Side-chain swaps in a minibinder against a Fusarium peroxiredoxin-domain protein

The target, a Fusarium protein containing a peroxiredoxin C-terminal domain, has the sequence: MISQEDLDNIAEKGIAFIIRSVFVIDPSKKIRLTMMYPASAGRNSAEVLRAIDSLQTGDKKGVVTPINWQVGDDVIVPPSVSTEDAEKKFGNVREVKPYWRFTKA

The 93-residue starting binder is: QLNYGPPNLVSPLPGGRLILEFFAPDPNDPSKRVSIEVRFKNVKKSDVIIVYDSNGVPTEIKYSKKIKRRAIRTIRRRAKHPIVFREMVDLLN

Structure prediction before any mutation:
């Protein structure tokens, strides 16, 4: 369990182990994603934006993004959506396995 | 429409620092984003509160009035379009 005091103390003490955190917050003020970096590791701003694009794509289209996803890549049909419903919604669905189906985003 | 959303953000830095980054679609080119960064020094514990659920997952961030006012003032000065201003400020309220 990480308390607010633990985060504040790390930032205030200025020790070599300072944790830098990124919180991605949606318009309803819900935290959707947290990234934590040691002070020695600079953030990659392109990755933050890619993660935001992934979350927005999932929210807008009802899909999930696969490993190493970049904007424009195919996306995964959630297990709760039948192939028939997915084809009505997305058009073409590529089925690798019954539980592993892709479509264009 | 590709609305976006959210800032990022709370990124505690050494010495009680805070950086807030706000993003909105560029009104002149919707395929691009504009961003505004607001930096704070001497941030106190009461200025930023993170709310956690029962599993220890952060769910919400609350900002003091001081943080909100400074961020809004910076966004007003730097946002060139009213749409950008409104979208970014909505995340603080």
């Amino acid at each position: 369990m990480i308390s607010q005091e633990d985060l504040d103390n790390i930032a205030e003490k200025g020790i070599a182990f300072i944790i830098r955190s990124v919180f991605v917050i949606d318009p309803s003020k819900k935290i959707r994603l947290t990234m934590m970096y040691p002070a020695s590791a600079g953030r990659n701003s392109a990755e933050v934006l890619r993660a935001i694009d992934s979350l927005q794509t999932g929210d807008k289209k009802g899909v999930v993004t696969p490993i190493n996803w970049q904007v424009g890549d195919d996306v995964i049909v959630p297990p709760s959506v039948s192939t028939e419903d997915a084809e009505k919604k997305f058009g073409n669905v590529r089925e690798v396995k019954p539980y592993w189906r892709f479509t264009k985003a | 429409q590709l609305n976006y959303g959210p800032p990022n953000l709370v990124s505690p830095l050494p010495g009680g620092r805070l950086i807030l980054e706000f993003f909105a679609p560029d009104p002149n080119d919707p395929s691009k984003r504009v961003s505004i960064e607001v930096r704070f020094k001497n941030v106190k514990k009461s200025d930023v509160i993170i709310v956690y659920d029962s599993n220890g997952v952060p769910t919400e961030i609350k900002y003091s009035k001081k943080i909100k006012r400074r961020a809004i003032r910076t966004i007003r000065r730097r946002a060139k379009h009213p749409i950008v201003f409104r979208e970014m400020v909505d995340l603080l309220n």

The site comprises a target strand from Ile19 to Ile25, the loop that follows through Ile31, and a helix bearing Val48, Leu49, Ile52, Asp53 and Gln56. All structures and effects described here are unverified computational predictions, not measurements. Each mutant is built on and compared with the reference, the best design so far. Swapped residues belong to the binder, and their contact partners to the target.

The first mutant combines I19P and I61E. Ile19 has no steady contact, while Ile61 packs against target Phe23, Ile25 and Ile31. Predicted affinity falls relative to the starting design, and no reliable binding arrangement emerges. Proline may disrupt its strand, and glutamate puts charge against a hydrophobic patch.

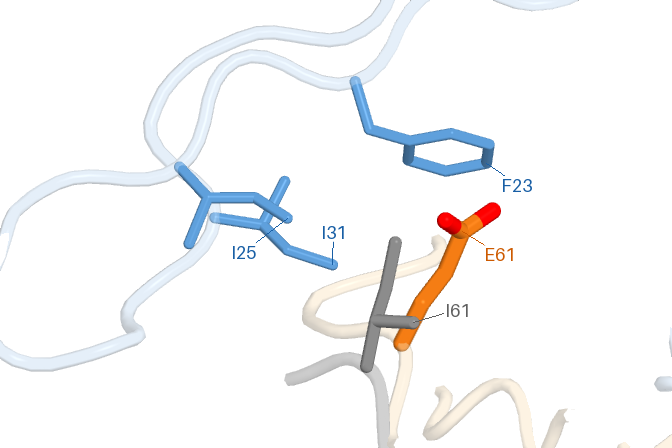
I61E overlaid on the reference pose near Phe23, Ile25 and Ile31, with the old side chain gray, the new one orange and target residues blue. Each close-up shows one of several predicted models, with close polar atoms joined by dashes; a bond that most other predictions lack is treated as absent in the text.

R33S and L91I alter an arginine that lies against target Leu49 and pairs with Asp53, and a leucine resting on Pro27. For this pair, predicted binding is lower, and the binder's placement is uncertain. Serine cannot form the salt bridge, which may contribute.

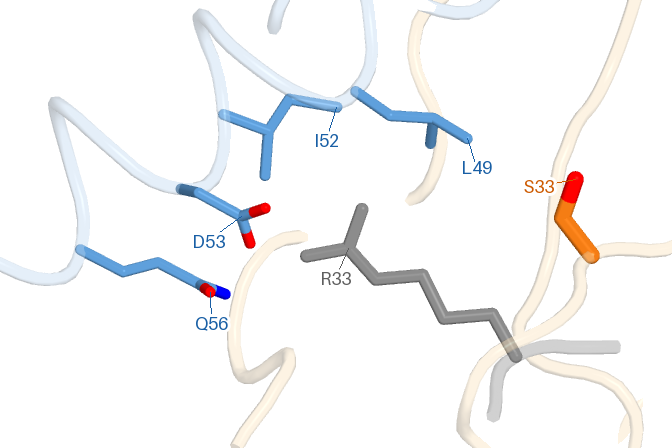
R33S with target Leu49, Ile52, Asp53 and Gln56.

Next come N8F, G15A and P58K. Asn8 grazes target Phe23, Gly15 grazes Ala11, and Pro58 packs on Phe23. The mutant is predicted to bind less strongly. Without a dependable pose, the cause cannot be traced.

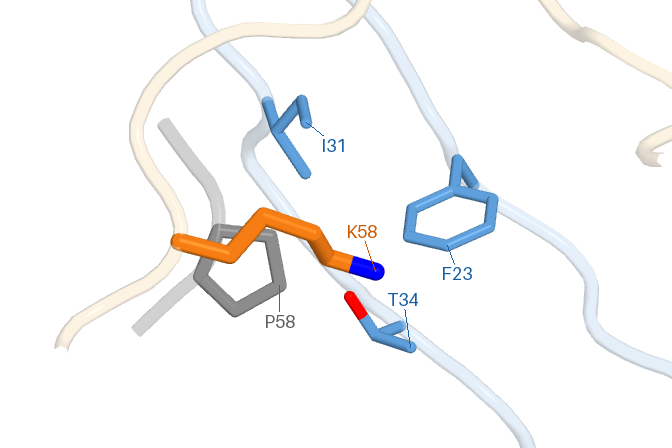
P58K overlaid on the reference pose near target Phe23, Ile31 and Thr34.

D90T and L92I change residues that only brush target Lys29. When they are introduced, predicted binding declines and the model settles on no convincing complex. Such faint original contacts do not explain the loss.

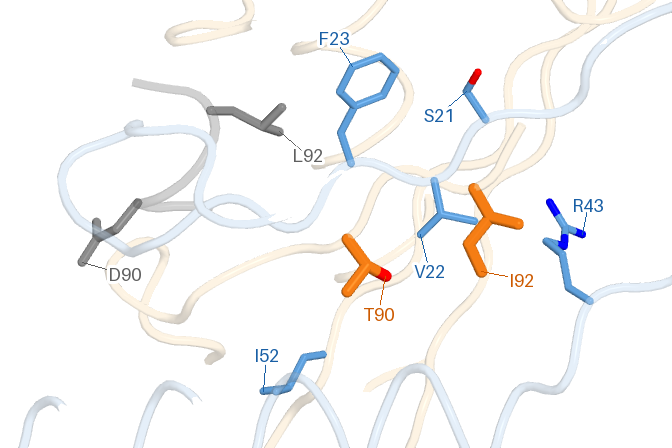
D90T and L92I overlaid on the reference pose, with target Ser21, Val22, Phe23, Arg43 and Ile52.

L9F, V10L and T59P come together. Leu9 skims target Phe23, Val10 packs on it, and Thr59 shares a backbone hydrogen bond with Ile31. Predicted binding is tentatively reduced, with no trustworthy pose. Proline lacks an amide hydrogen and could spoil the backbone pairing.

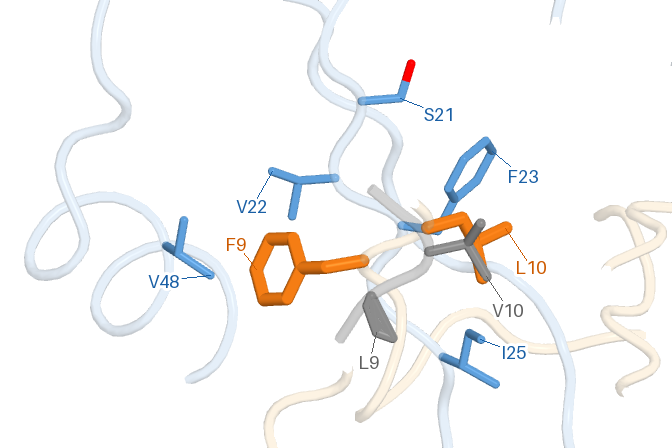
L9F and V10L overlaid on the reference pose near target Ser21, Val22, Phe23, Ile25 and Val48.

N8L, L9I and P12I all lie in the binder's first strand, where Asn8 and Leu9 hardly reach target Phe23 and Pro12 rests on Ser21. With these swaps, binding is expected to improve greatly, and all are carried into a new reference. The binder shifts. Leu8 packs on target Ile25 and pairs with its backbone, Ile9 meets Val48 and Ile52, and Ile12 pairs with the Ser21 backbone while touching Ala16, Phe17 and Phe23. Binder Glu21 also gains a salt bridge to Arg43. The strand now appears to extend the target's sheet, helped plausibly by losing proline and adding hydrophobic surface, though no swap is tested alone.

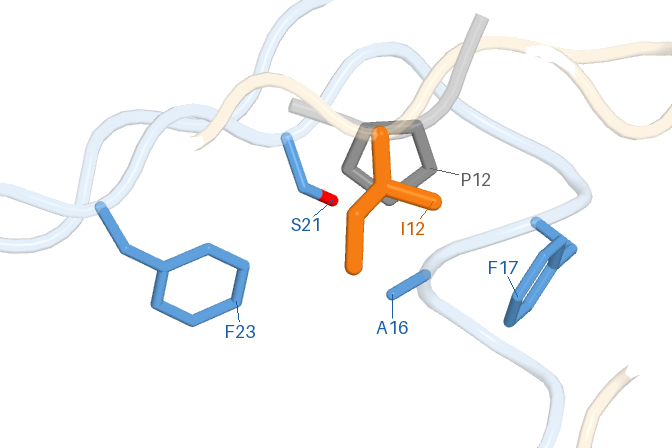
P12I with target Ala16, Phe17, Ser21 and Phe23, the earlier binder overlaid on the new pose.

L8I, I9Y and R17K replace the leucine paired with target Ile25, the isoleucine on Val48 and Ile52, and an arginine near the like-charged Arg20. Predicted affinity falls. Ile8 and Tyr9 scarcely touch the target strand, and Lys17 makes no lasting contact. Tyrosine may be too bulky to fit against the helix.

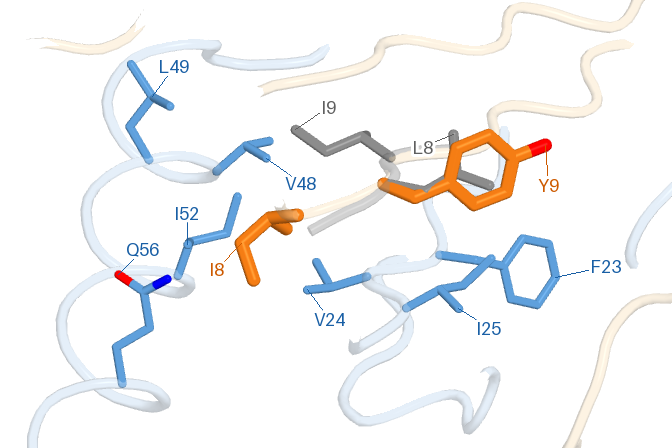
I9Y and L8I with target Phe23, Val24, Ile25, Val48 and Ile52.

In the reference, the Gly5 backbone hydrogen-bonds to target Gln56, Pro14 packs on Ile18, Ile19 and Ala39, and Ile50 lies on Phe23. For G5Q, P14D and I50K, predicted binding is higher, and this mutant becomes the reference. Asp14 forms a salt bridge with target Arg20, Lys50 still packs on Phe23, and Gln5 only brushes the helix. The pose moves, separating Leu8 from Ile25 and bringing binder Leu2 and Pro6 onto Lys60 and Gln56, respectively. The new charge pair is a plausible contributor.

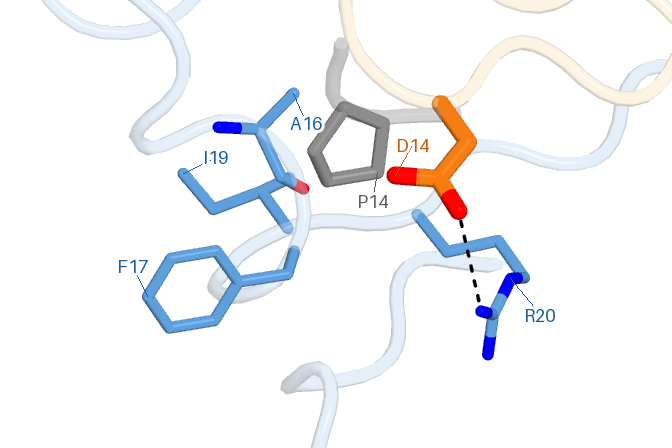
P14D with target Ala16, Phe17, Ile19 and Arg20, the earlier binder overlaid on the new pose.

Q5S, I9S and R33E follow. Gln5 grazes target Asp53 and Gln56, Ile9 now pairs with the Ile25 backbone, and Arg33 bonds to Asp53 and Gln56. The mutant is predicted to bind much less strongly. Ser5 gains hydrogen bonds to Gln56 and Lys60, and Ser9 keeps the backbone pairing, but Glu33 loses steady contact. Repulsion from Asp53 and lost hydrophobic bulk at position 9 could both matter.

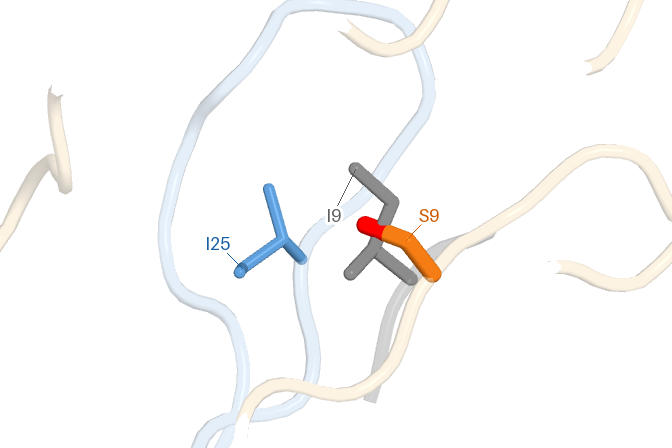
I9S beside target Ile25.

L13D, T59I and E60L affect Leu13 and Thr59, which pair with the backbones of target Ser21 and Ile31, and Glu60, which lies on Lys29. When they enter the reference, predicted binding declines sharply. In a shifted pose, Asp13 forms a salt bridge with Arg20 but loses the Ser21 pairing, Ile59 keeps its backbone bond, and Leu60 makes only glancing contact. The added salt bridge apparently cannot offset the other changes.

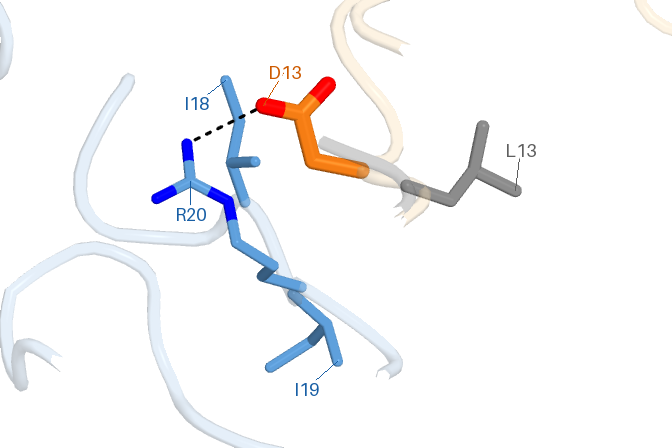
L13D with target Ile18, Ile19 and Arg20, the earlier binder overlaid on the new pose.

L2S, I9V and R33K change Leu2, which packs on target Gln56 and Lys60, Ile9, paired with Ile25, and Arg33, bonded to Asp53 and Gln56. The tentative prediction is greatly reduced binding. Lys33 preserves the arginine's contacts, but the pose shifts, Ser2 hardly reaches Lys60, and Val9 trades its backbone pairing for contact with Val48. Diminished hydrophobic packing may be responsible.

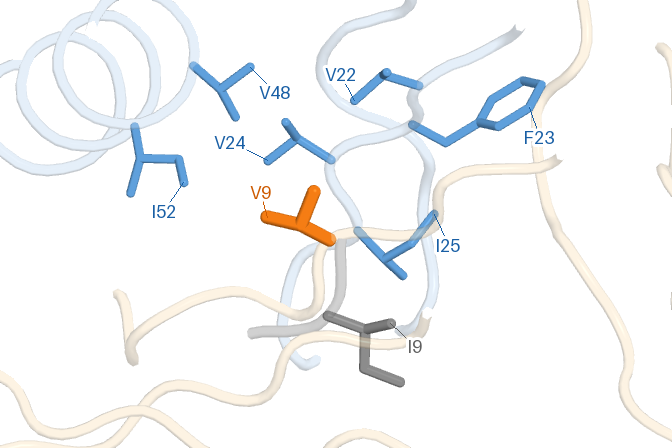
I9V with target Val22, Phe23, Val24, Ile25, Val48 and Ile52.

L8N, R33A and L91P remove the leucine now on target Ile52, the arginine paired with Asp53, and the leucine on Pro27. If they are introduced, binding is expected to weaken greatly. No credible pose remains. Lost packing, a lost charge pair and a proline within a helix are all possible causes.

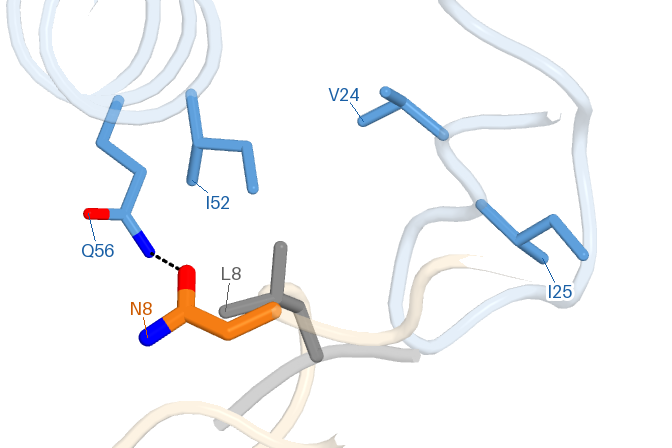
L8N with target Val24, Ile25, Ile52 and Gln56.

P7V and V48I replace a proline that skims target Pro27 and a valine without steady target contact. Predicted affinity rises, and both swaps join the reference. The binder moves again, with Val7 packing on target Ile52 and Leu8 recovering its backbone bond to Ile25, while Ile48 still has no steady partner. Valine suits both a strand and this hydrophobic surface, although an indirect effect of V48I remains possible.

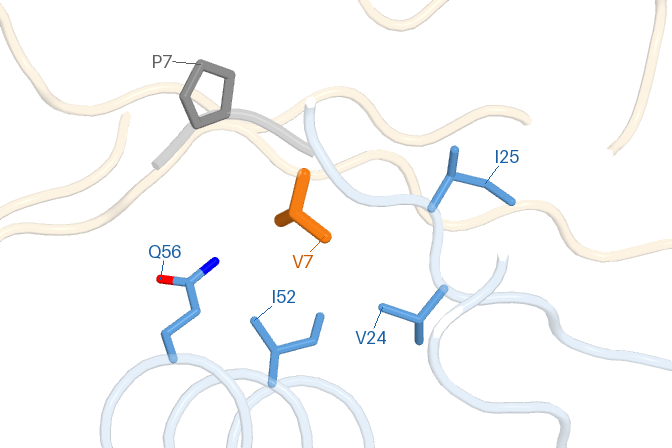
P7V with target Val24, Ile25, Ile52 and Gln56, the earlier binder overlaid on the new pose.

Ile61 now packs on target Phe23 and Ile31, and Leu91 lightly touches Ile25, Asp26, Pro27 and Lys29. For I61L with L91K, predicted binding is far lower, and no pose is well supported. Position 61 may be sensitive to shape, or Lys91 may be unwelcome near target Lys29.

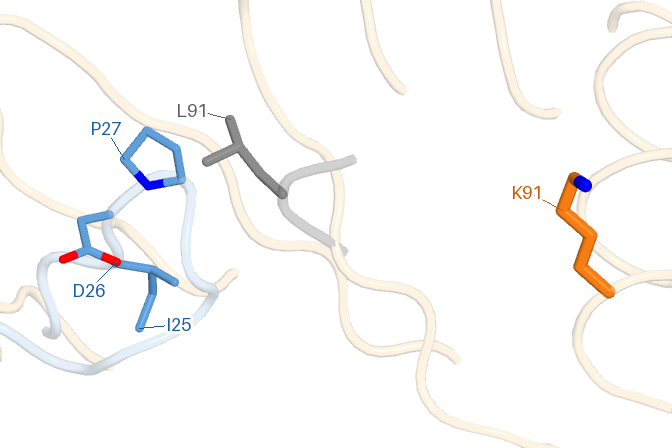
L91K overlaid on the reference pose near target Ile25, Asp26 and Pro27.

L8M, F23M and L91F alter Leu8 on target Ile25, the binder's own Phe23 on Leu49, and Leu91 at the edge of the Pro27 loop. This mutant is expected to bind about as strongly, and the reference is retained. The methionines preserve the old contacts, and Phe91 packs on Ile25, Asp26 and Pro27. Losses elsewhere, including the salt bridge from Glu21 to target Arg43, may cancel any gain.

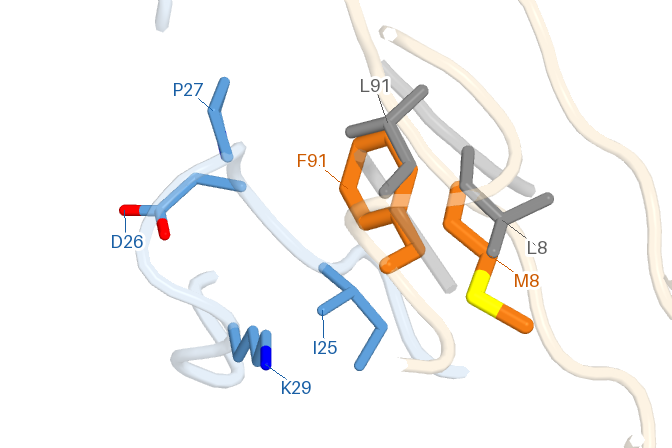
L91F and L8M with target Ile25, Asp26, Pro27 and Lys29.

Q5P, I9L and S11D are combined next. Gln5 hydrogen-bonds through its backbone to target Gln56, Ile9 packs on Val48 and Ile52, and Ser11 hydrogen-bonds to Arg43. When these swaps are made, predicted binding declines. Pro5 retains its bond and Asp11 forms salt bridges with Arg20 and Arg43, but Leu9 loses Ile52 and binder Pro6 leaves Pro27. The lost packing may outweigh the charge pairs.

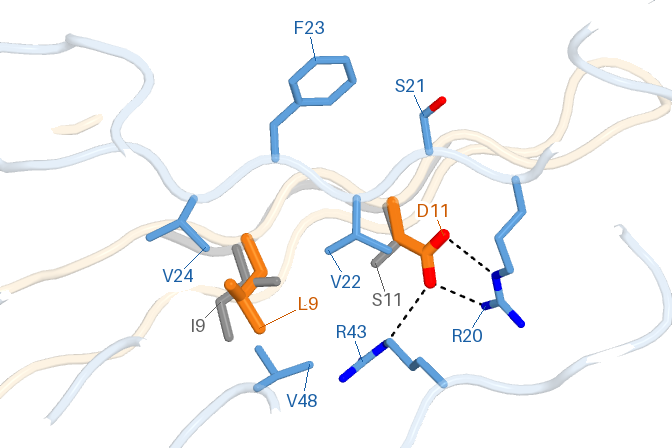
I9L and S11D with target Arg20, Val22, Phe23, Arg43 and Val48.

P6K and T59V change the proline on target Pro27 and the threonine paired with Ile31. Predicted binding is tentatively reduced. Both contacts survive, and although Gln5 loses its bond to target Gln56, the binder's amino terminus gains packing. The contacts offer no clear explanation.

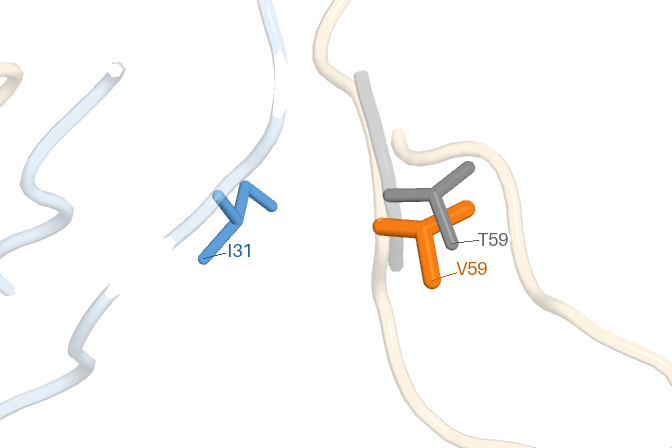
T59V beside target Ile31.

The best design overall carries G5Q, P7V, N8L, L9I, P12I, P14D, V48I and I50K. It has a confidently modelled interface and is predicted to bind far better than the start. Its sequence is: QLNYQPVLIVSILDGGRLILEFFAPDPNDPSKRVSIEVRFKNVKKSDIIKVYDSNGVPTEIKYSKKIKRRAIRTIRRRAKHPIVFREMVDLLN

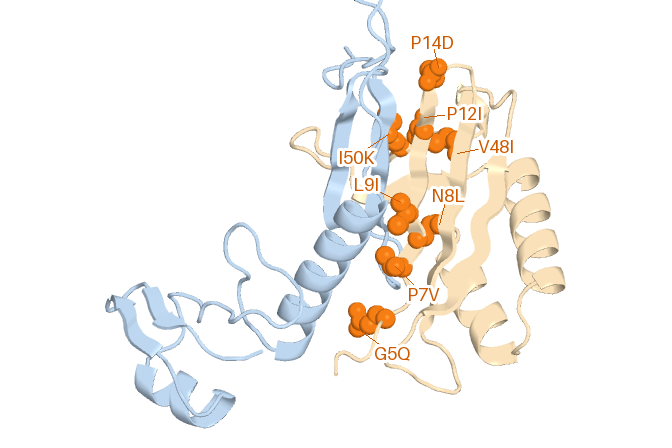
The final complex, with the target pale blue, the binder pale orange and side chains that differ from the start as orange spheres.

The predictions favor a binder strand that pairs with the target backbone at Ser21, Phe23 and Ile25 and covers the neighboring hydrophobic surface. Binder Val7 and Ile9 meet the helix, while Ile12 and leucine, or perhaps methionine, at position 8 meet the strand. Ile61 covers target Phe23 and Ile31, beside the backbone bond from Thr59. Around this core, the favored charges are Asp14 facing target Arg20, Glu21 facing Arg43, and Arg33 facing Asp53.

Because swaps are always grouped, individual preferences remain inferences. The predictions discourage proline at binder positions 7 and 12, replacing Ile9, Thr59 or Ile61, removing the positive charge at 33, and adding salt bridges at the expense of backbone pairing or hydrophobic fit.